Interviewer: A tyrosine on a helix sits at the heart of this site on General stress protein, and the binder is an antibody Fv.

The target is: MNSWKSVEEIEDFYTLLENSANKPQIIFKDSTTCGISAHAKYRLENGFEKIEGKADFNYLDLLTFRPISNLIAKELKVTHQSPQIIILKDKQVVYTSSHNAIDPAVIARHLS

The starting design is: VH: EVTLKESGPALVKPTQTLTLTCTFSGFSLSTEGAEGGWIRQPPGKALEWLANIYYSGTKSYNPSLKNRLTISKDTSKNQVVLTMTNMDPVDTATYYCARGRDRAFDVWGQGTMVTVSS VL: DIQMTQSPSSLSASVGDRVTITCLASEDVLDLLAWYQQKPGKAPKLLIYAADNLESGVPSRFSGSGSGTDYTLTISSLQPEDFATYYCQQGMGFSFTFGGGTKVEIK

Predicted starting complex, target first:
Amino acid sequence: MNSWKSVEEIEDFYTLLENSANKPQIIFKDSTTCGISAHAKYRLENGFEKIEGKADFNYLDLLTFRPISNLIAKELKVTHQSPQIIILKDKQVVYTSSHNAIDPAVIARHLS
Amino acid sequence: EVTLKESGPALVKPTQTLTLTCTFSGFSLSTEGAEGGWIRQPPGKALEWLANIYYSGTKSYNPSLKNRLTISKDTSKNQVVLTMTNMDPVDTATYYCARGRDRAFDVWGQGTMVTVSS
Amino acid sequence: DIQMTQSPSSLSASVGDRVTITCLASEDVLDLLAWYQQKPGKAPKLLIYAADNLESGVPSRFSGSGSGTDYTLTISSLQPEDFATYYCQQGMGFSFTFGGGTKVEIK
């Protein structure tokens, strides 16, 4: 996930919300010890060319930063899932997917 | 040392528009993550948040006052500006500007007293 | 909008006393809670941010605690310069709210 910015502080989340007014923001919540998350991460990495340049990409290690994961769920009114993709435009959630539904081609269709 | 200074009229008549300017010194509003805000306090009463402006230019307003408030910034002058329309005697208060940080306000101006009366 | 209820509204205490002030939020504020001190005629001063983080230059006798909807400011041994009004503030989302204040007076 080299091209993804790590969300490690509460201010990182509020900053990406602000930036969603100017460019779509994607949040990927990763459970680093979970096989389902590892497969989702692999699909995102292998299909990154489909979404590259169309959004800003934000990575959350949800096990290390669980308070931020909780804040995201409460602020966006999105039920927490692990792993999870959330797409934001103008501070609004426009798409979410989780587990085996995480697919770069599907994500790309929501970034236009 | 970071300092903030409010400037504007001390007296405003009912229905007039108030414009307040906050000048930052020792800190640039061009700094990534820079946030400015306005808080008021009527004499003898609690603090009331009015508005924030964020680095990106995003703005947030107190929902009960949002139709009367406009916040803006001029990074070249290192200033944050608040405009409040249709002033009323109940708006008599000390108006503070403050720097936002960590979801709080870590540096405050000295405040400017604004009296609204005929 | 998240409502903040401070209690007590005022209290009297002696130098050396342990003082606690509480702040109740109408919903979970996820530790995004700050405390301020204000002396008459002066601007507020930040004491605590993110529920329990002491702002630089603030004496260690001040501490913050709590979670969810319930937060507390504690002054472990009240000093003469601590007689002031204290405010809590929630920092969730894009709408900030202050509590009603707690005036700490000399007994």

How do we read the mutants?

Designer: Every structure and binding effect here is computed, and none is measured. H: and L: mark the binder's heavy and light chains, target residues have no prefix, and numbering is sequential along each chain.

Interviewer: After L:Met92Thr, in CDR-L3, how well does this antibody bind?

Designer: Probably less well than before. The methionine lies against Leu71 and Lys74, and the mutant has no reliable pose. A short, polar threonine may fail to reach that helix.

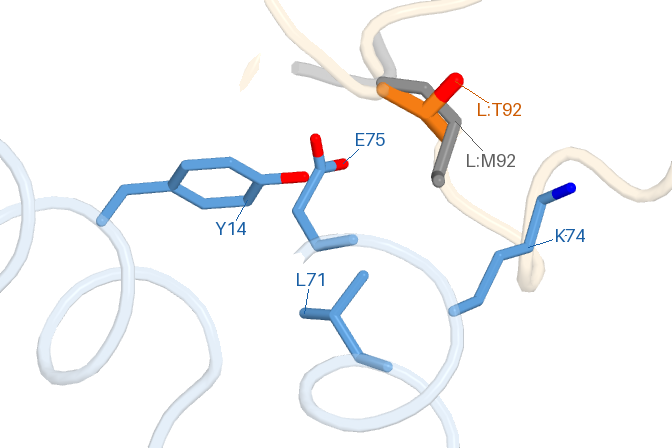
L:Met92Thr is overlaid on the earlier pose, with the old side chain gray, the new one orange, and target Tyr14, Leu71, Lys74 and Glu75 blue. In every panel, a dashed line is a polar contact in that particular model; the discussion ignores those that don't recur across predictions.

Interviewer: How would L:Leu32Lys, in CDR-L1, change the interaction?

Designer: It is predicted to weaken it. The leucine rests on Ile10 and Tyr14, where burying a charge would plausibly be costly. That is an inference, since the mutant cannot be placed with confidence.

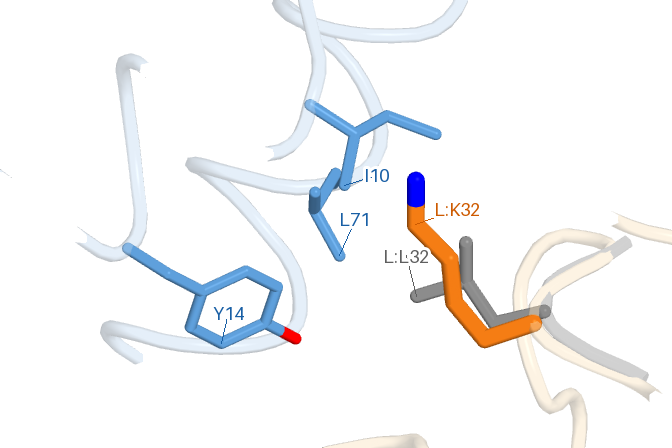
L:Leu32Lys is overlaid on the earlier pose beside Ile10, Tyr14 and Leu71.

Interviewer: What does L:Asp28Trp, in the same loop, do to affinity?

Designer: It lowers the predicted affinity. The aspartate only grazes Lys74, and the mutant's pose is uncertain, so contacts explain little. Losing a negative charge near that lysine could matter, as could the added bulk.

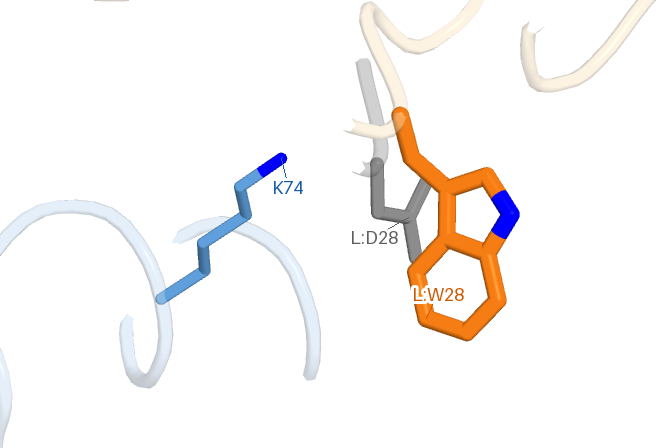
L:Asp28Trp is shown with Lys74.

Interviewer: Good or bad for binding: H:Ser56Tyr with H:Arg103Gly?

Designer: Bad, by prediction. The CDR-H2 serine brushes Glu18, Asn19 and Asn22, while the CDR-H3 arginine lies against Tyr14 and makes a backbone hydrogen bond to Glu11. No dependable pose emerges for the mutant. Glycine may give up packing and tyrosine may crowd its neighbours, but their effects cannot be separated.

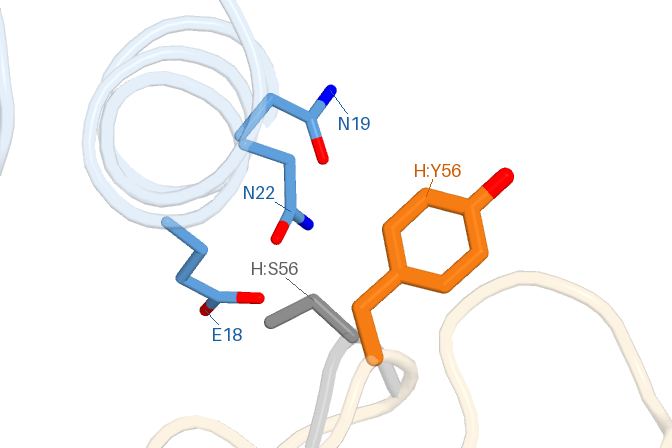
H:Ser56Tyr is overlaid on the earlier pose beside Glu18, Asn19 and Asn22.

Interviewer: Any binding benefit from H:Thr58Arg, in CDR-H2?

Designer: Yes, a large predicted benefit. Threonine simply rests against Glu18, whereas arginine forms salt bridges with both Glu11 and Glu18 and lies along Tyr14 and Thr15. Its length and charge seem to suit two glutamates two helical turns apart. Elsewhere, H:Glu35 is no longer close to the like charge of Glu18, and H:Tyr54 shifts from Glu18 to Glu11. This becomes the working design.

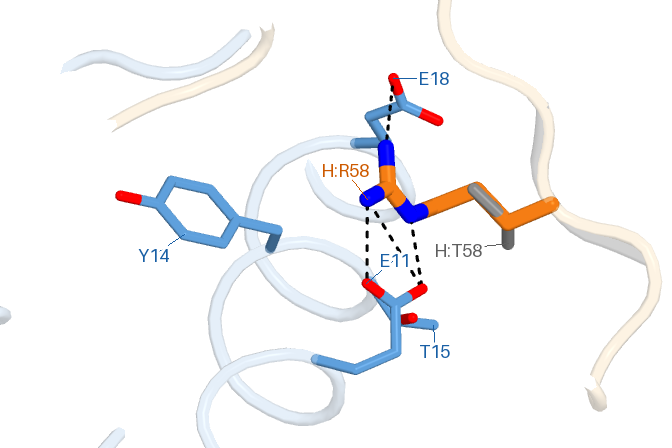
H:Thr58Arg is shown with Glu11, Tyr14, Thr15 and Glu18, the old binder overlaid on the new pose.

Interviewer: After H:Glu32Lys, in CDR-H1, how well does that design bind?

Designer: Probably better than before. Neither side chain holds a steady contact, so direct contacts don't explain it. Reversing the charge may improve longer-range attraction to this acidic site. The mutation joins the working design.

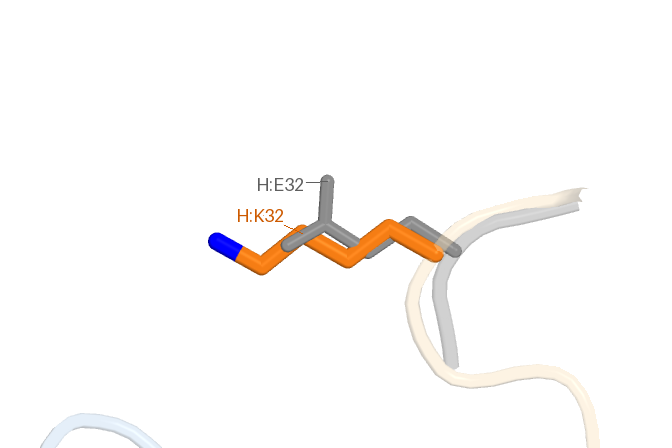
H:Glu32Lys is shown with no target residue near enough to draw.

Interviewer: How would H:Arg58Leu with L:Asp28Leu change the interaction?

Designer: It is expected to weaken it greatly. Leucine cannot replace the arginine's salt bridges to Glu11 and Glu18, and the aspartate lying against Lys74 goes too. The mutant has no trustworthy pose. Lost charge pairing is a likely cause, though neither mutation is isolated.

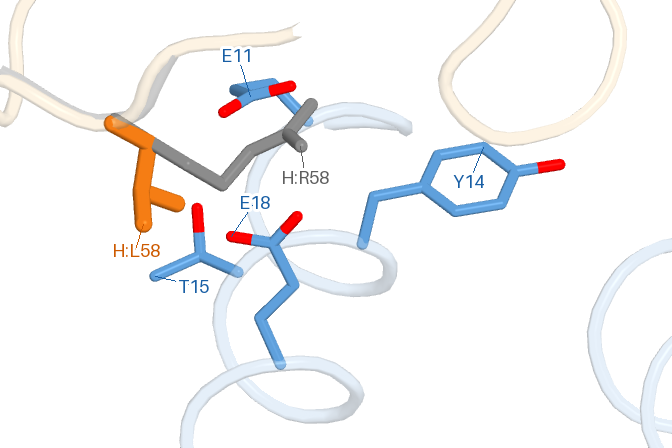
H:Arg58Leu is overlaid on the earlier pose beside Glu11, Tyr14, Thr15 and Glu18.

Interviewer: What do H:Glu35His and L:Met92Arg together do to affinity?

Designer: They raise the predicted affinity, and both enter the working design. L:Arg92 trades methionine's packing against Leu71, Lys74 and Glu75 for a salt bridge with Glu75. Unlike threonine, it offers both reach and a complementary charge. In CDR-H1, the histidine makes no lasting contact but removes an acid that skimmed Glu11. H:Lys32 also now pairs with Glu8. Either mutation, or both, could be responsible.

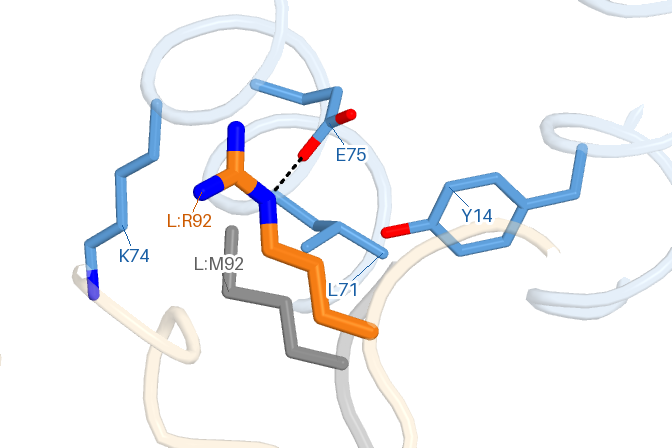
L:Met92Arg is shown with Tyr14, Leu71, Lys74 and Glu75.

Interviewer: Good or bad for binding: H:Tyr54His with L:Phe94Val?

Designer: Bad, as modelled. In CDR-H2, histidine rests on Glu11 just as tyrosine does. In CDR-L3, phenylalanine spans Tyr14, Leu17, Glu18 and Lys91, while valine reaches only Glu18. That suggests the missing ring matters, although the pair cannot prove it.

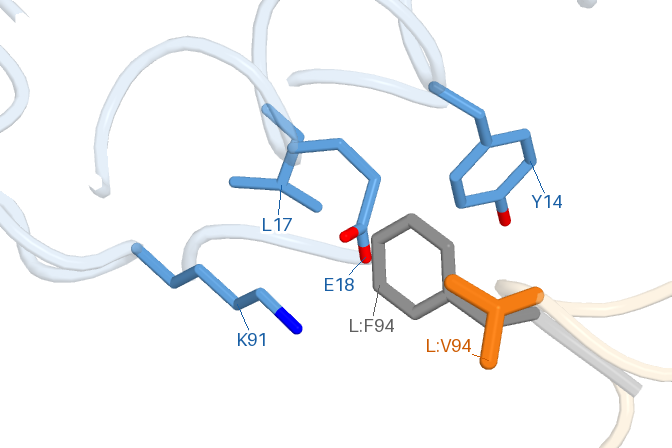
L:Phe94Val is shown with Tyr14, Leu17, Glu18 and Lys91.

Interviewer: Any benefit from H:Arg58Asn with H:Asp102Trp?

Designer: None. The pair is a predicted liability. Asparagine loses both salt bridges and only skims Thr15 and Glu18. In CDR-H3, tryptophan hardly meets Ile10, like the aspartate before it. A new bridge from H:Arg101 to Glu9 apparently fails to compensate.

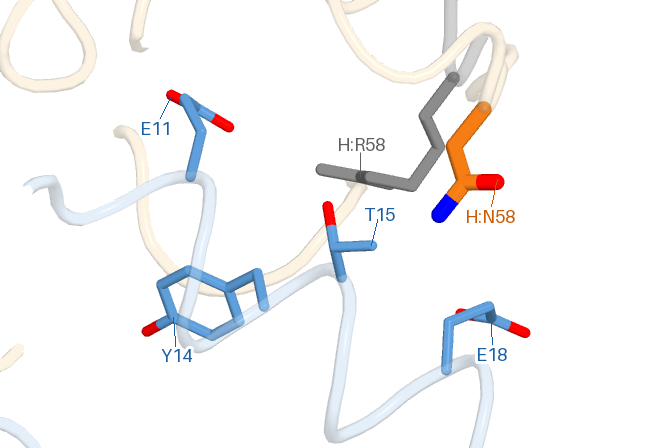
H:Arg58Asn is shown with Glu11, Tyr14, Thr15 and Glu18.

Interviewer: After H:Tyr55Arg, in CDR-H2, how well does the antibody bind?

Designer: Probably about as well as before. The tyrosine has no stable contact, and arginine gains a salt bridge with Glu9. However, H:Arg58 loses its bridge to Glu11 and L:Leu32 comes off Tyr14, so gains and losses may cancel. The working design keeps its tyrosine.

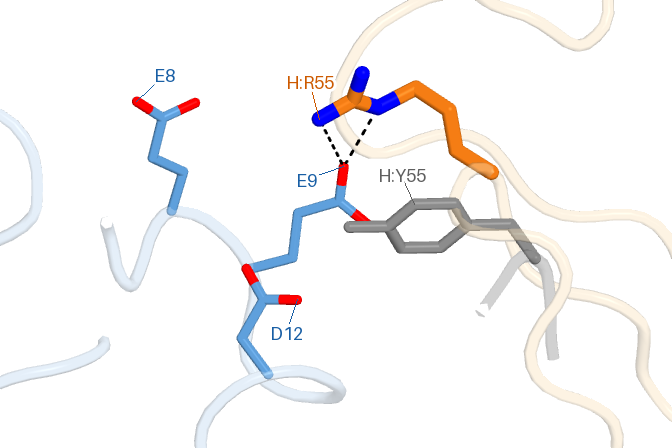
H:Tyr55Arg is shown with Glu8, Glu9 and Asp12.

Interviewer: How would H:Arg58Ile with L:Leu32Ile change the interaction?

Designer: It is predicted to weaken it. H:Ile58 touches Thr15 and Glu18 but cannot form salt bridges. L:Ile32 keeps Tyr14 and exchanges Leu71 for Ile10. The bridges from H:Lys32 to Glu8 and L:Asp31 to Lys74 also vanish, so the pair probably suffers from lost charge pairing.

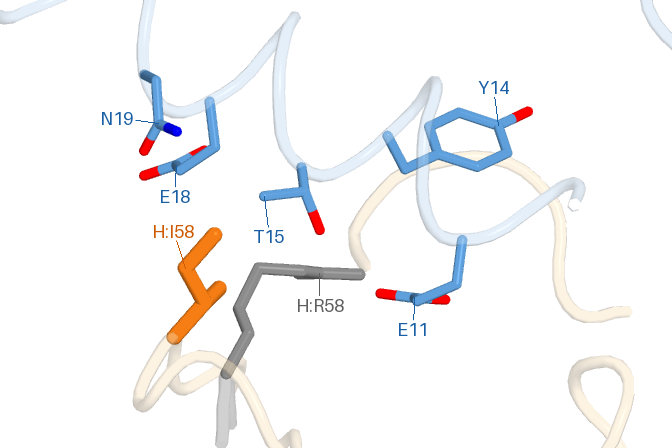
H:Arg58Ile is shown with Glu11, Tyr14, Thr15, Glu18 and Asn19.

Interviewer: What does H:Arg103Met do to affinity?

Designer: It lowers the computed affinity. Methionine preserves the packing against Ile10 and Tyr14, but not the salt bridge this arginine makes with Glu11 in the working design. H:Arg58 also loses its Glu11 bridge, and L:Gly93 its backbone hydrogen bond to Tyr14. Packing alone seems insufficient here.

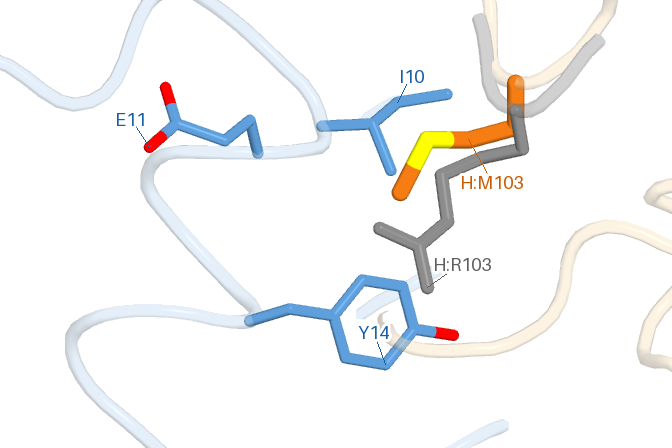
H:Arg103Met is shown with Ile10, Glu11 and Tyr14.

Interviewer: Good or bad for binding: H:Tyr55Glu?

Designer: Neither, by prediction, and the working design stays as it is. Where tyrosine makes no steady contact, glutamate comes near the like charge of Glu9 without evident cost. Since either charge is tolerated, this position is probably peripheral.

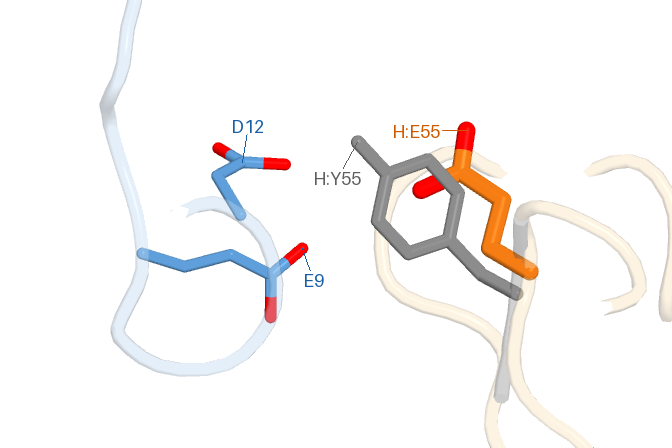
H:Tyr55Glu is shown with Glu9 and Asp12.

Interviewer: Any benefit from H:Tyr54Lys with L:Phe94Tyr?

Designer: None. They are a large predicted liability. Lysine keeps the packing against Glu11 and adds a salt bridge, but H:Arg58 loses its own bridge there and its hydrogen bond to Thr15. L:Tyr94 still touches Tyr14 and Glu18 and hydrogen-bonds to the Tyr14 backbone, yet leaves Leu17 and Lys91. The lysine may compete with the arginine, or the hydroxyl may displace the ring.

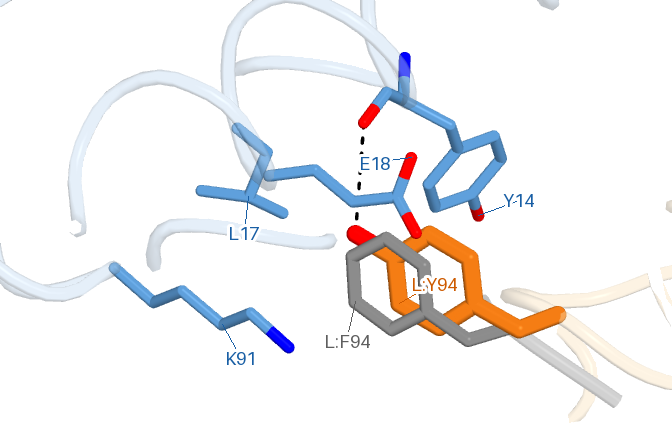
L:Phe94Tyr is shown with Tyr14, Leu17, Glu18 and Lys91.

Interviewer: Which design ranks highest overall?

Designer: The one carrying H:Glu32Lys, H:Glu35His, H:Thr58Arg and L:Met92Arg. It is predicted to bind far better than the start, with a confidently modelled interface.

Its sequence is: VH: EVTLKESGPALVKPTQTLTLTCTFSGFSLSTKGAHGGWIRQPPGKALEWLANIYYSGRKSYNPSLKNRLTISKDTSKNQVVLTMTNMDPVDTATYYCARGRDRAFDVWGQGTMVTVSS VL: DIQMTQSPSSLSASVGDRVTITCLASEDVLDLLAWYQQKPGKAPKLLIYAADNLESGVPSRFSGSGSGTDYTLTISSLQPEDFATYYCQQGRGFSFTFGGGTKVEIK

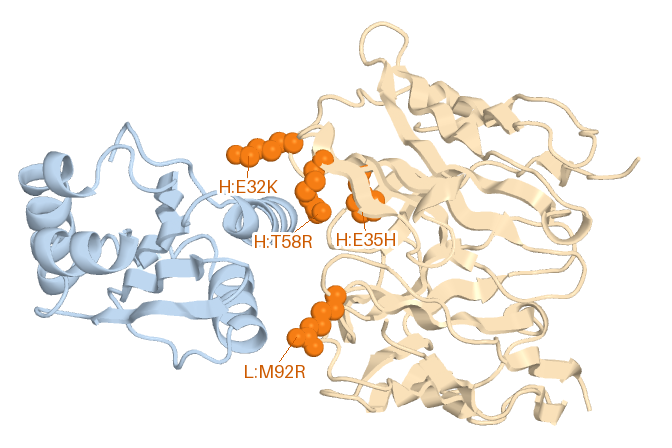
The whole final complex is shown with the target pale blue, the binder pale orange, and side chains that differ from the start as orange spheres.

Interviewer: What does this target want from a binder?

Designer: The predictions favor positive charges around a hydrophobic centre at Tyr14. The clearest case is H:Arg58, bridging Glu11 and Glu18, supported by H:Arg103, which combines packing with a bridge to Glu11. H:Lys32 pairs with Glu8 and L:Arg92 with Glu75, though the evidence for L:Arg92 is shared with H:Glu35His.

Against Tyr14, they favor nonpolar L:Leu32 and, judging from paired mutations, the plain aromatic ring of L:Phe94. L:Gly93 adds a backbone hydrogen bond, while L:Leu30 and L:Asp31 engage the helix bearing Lys74.

They disfavor neutral replacements for H:Arg58 or H:Arg103, lysine at L:32, a short threonine at L:92 and bulky hydrophobic residues at L:28. An added salt bridge brings no predicted gain in the mutants where H:Arg58 loses its hold on Glu11.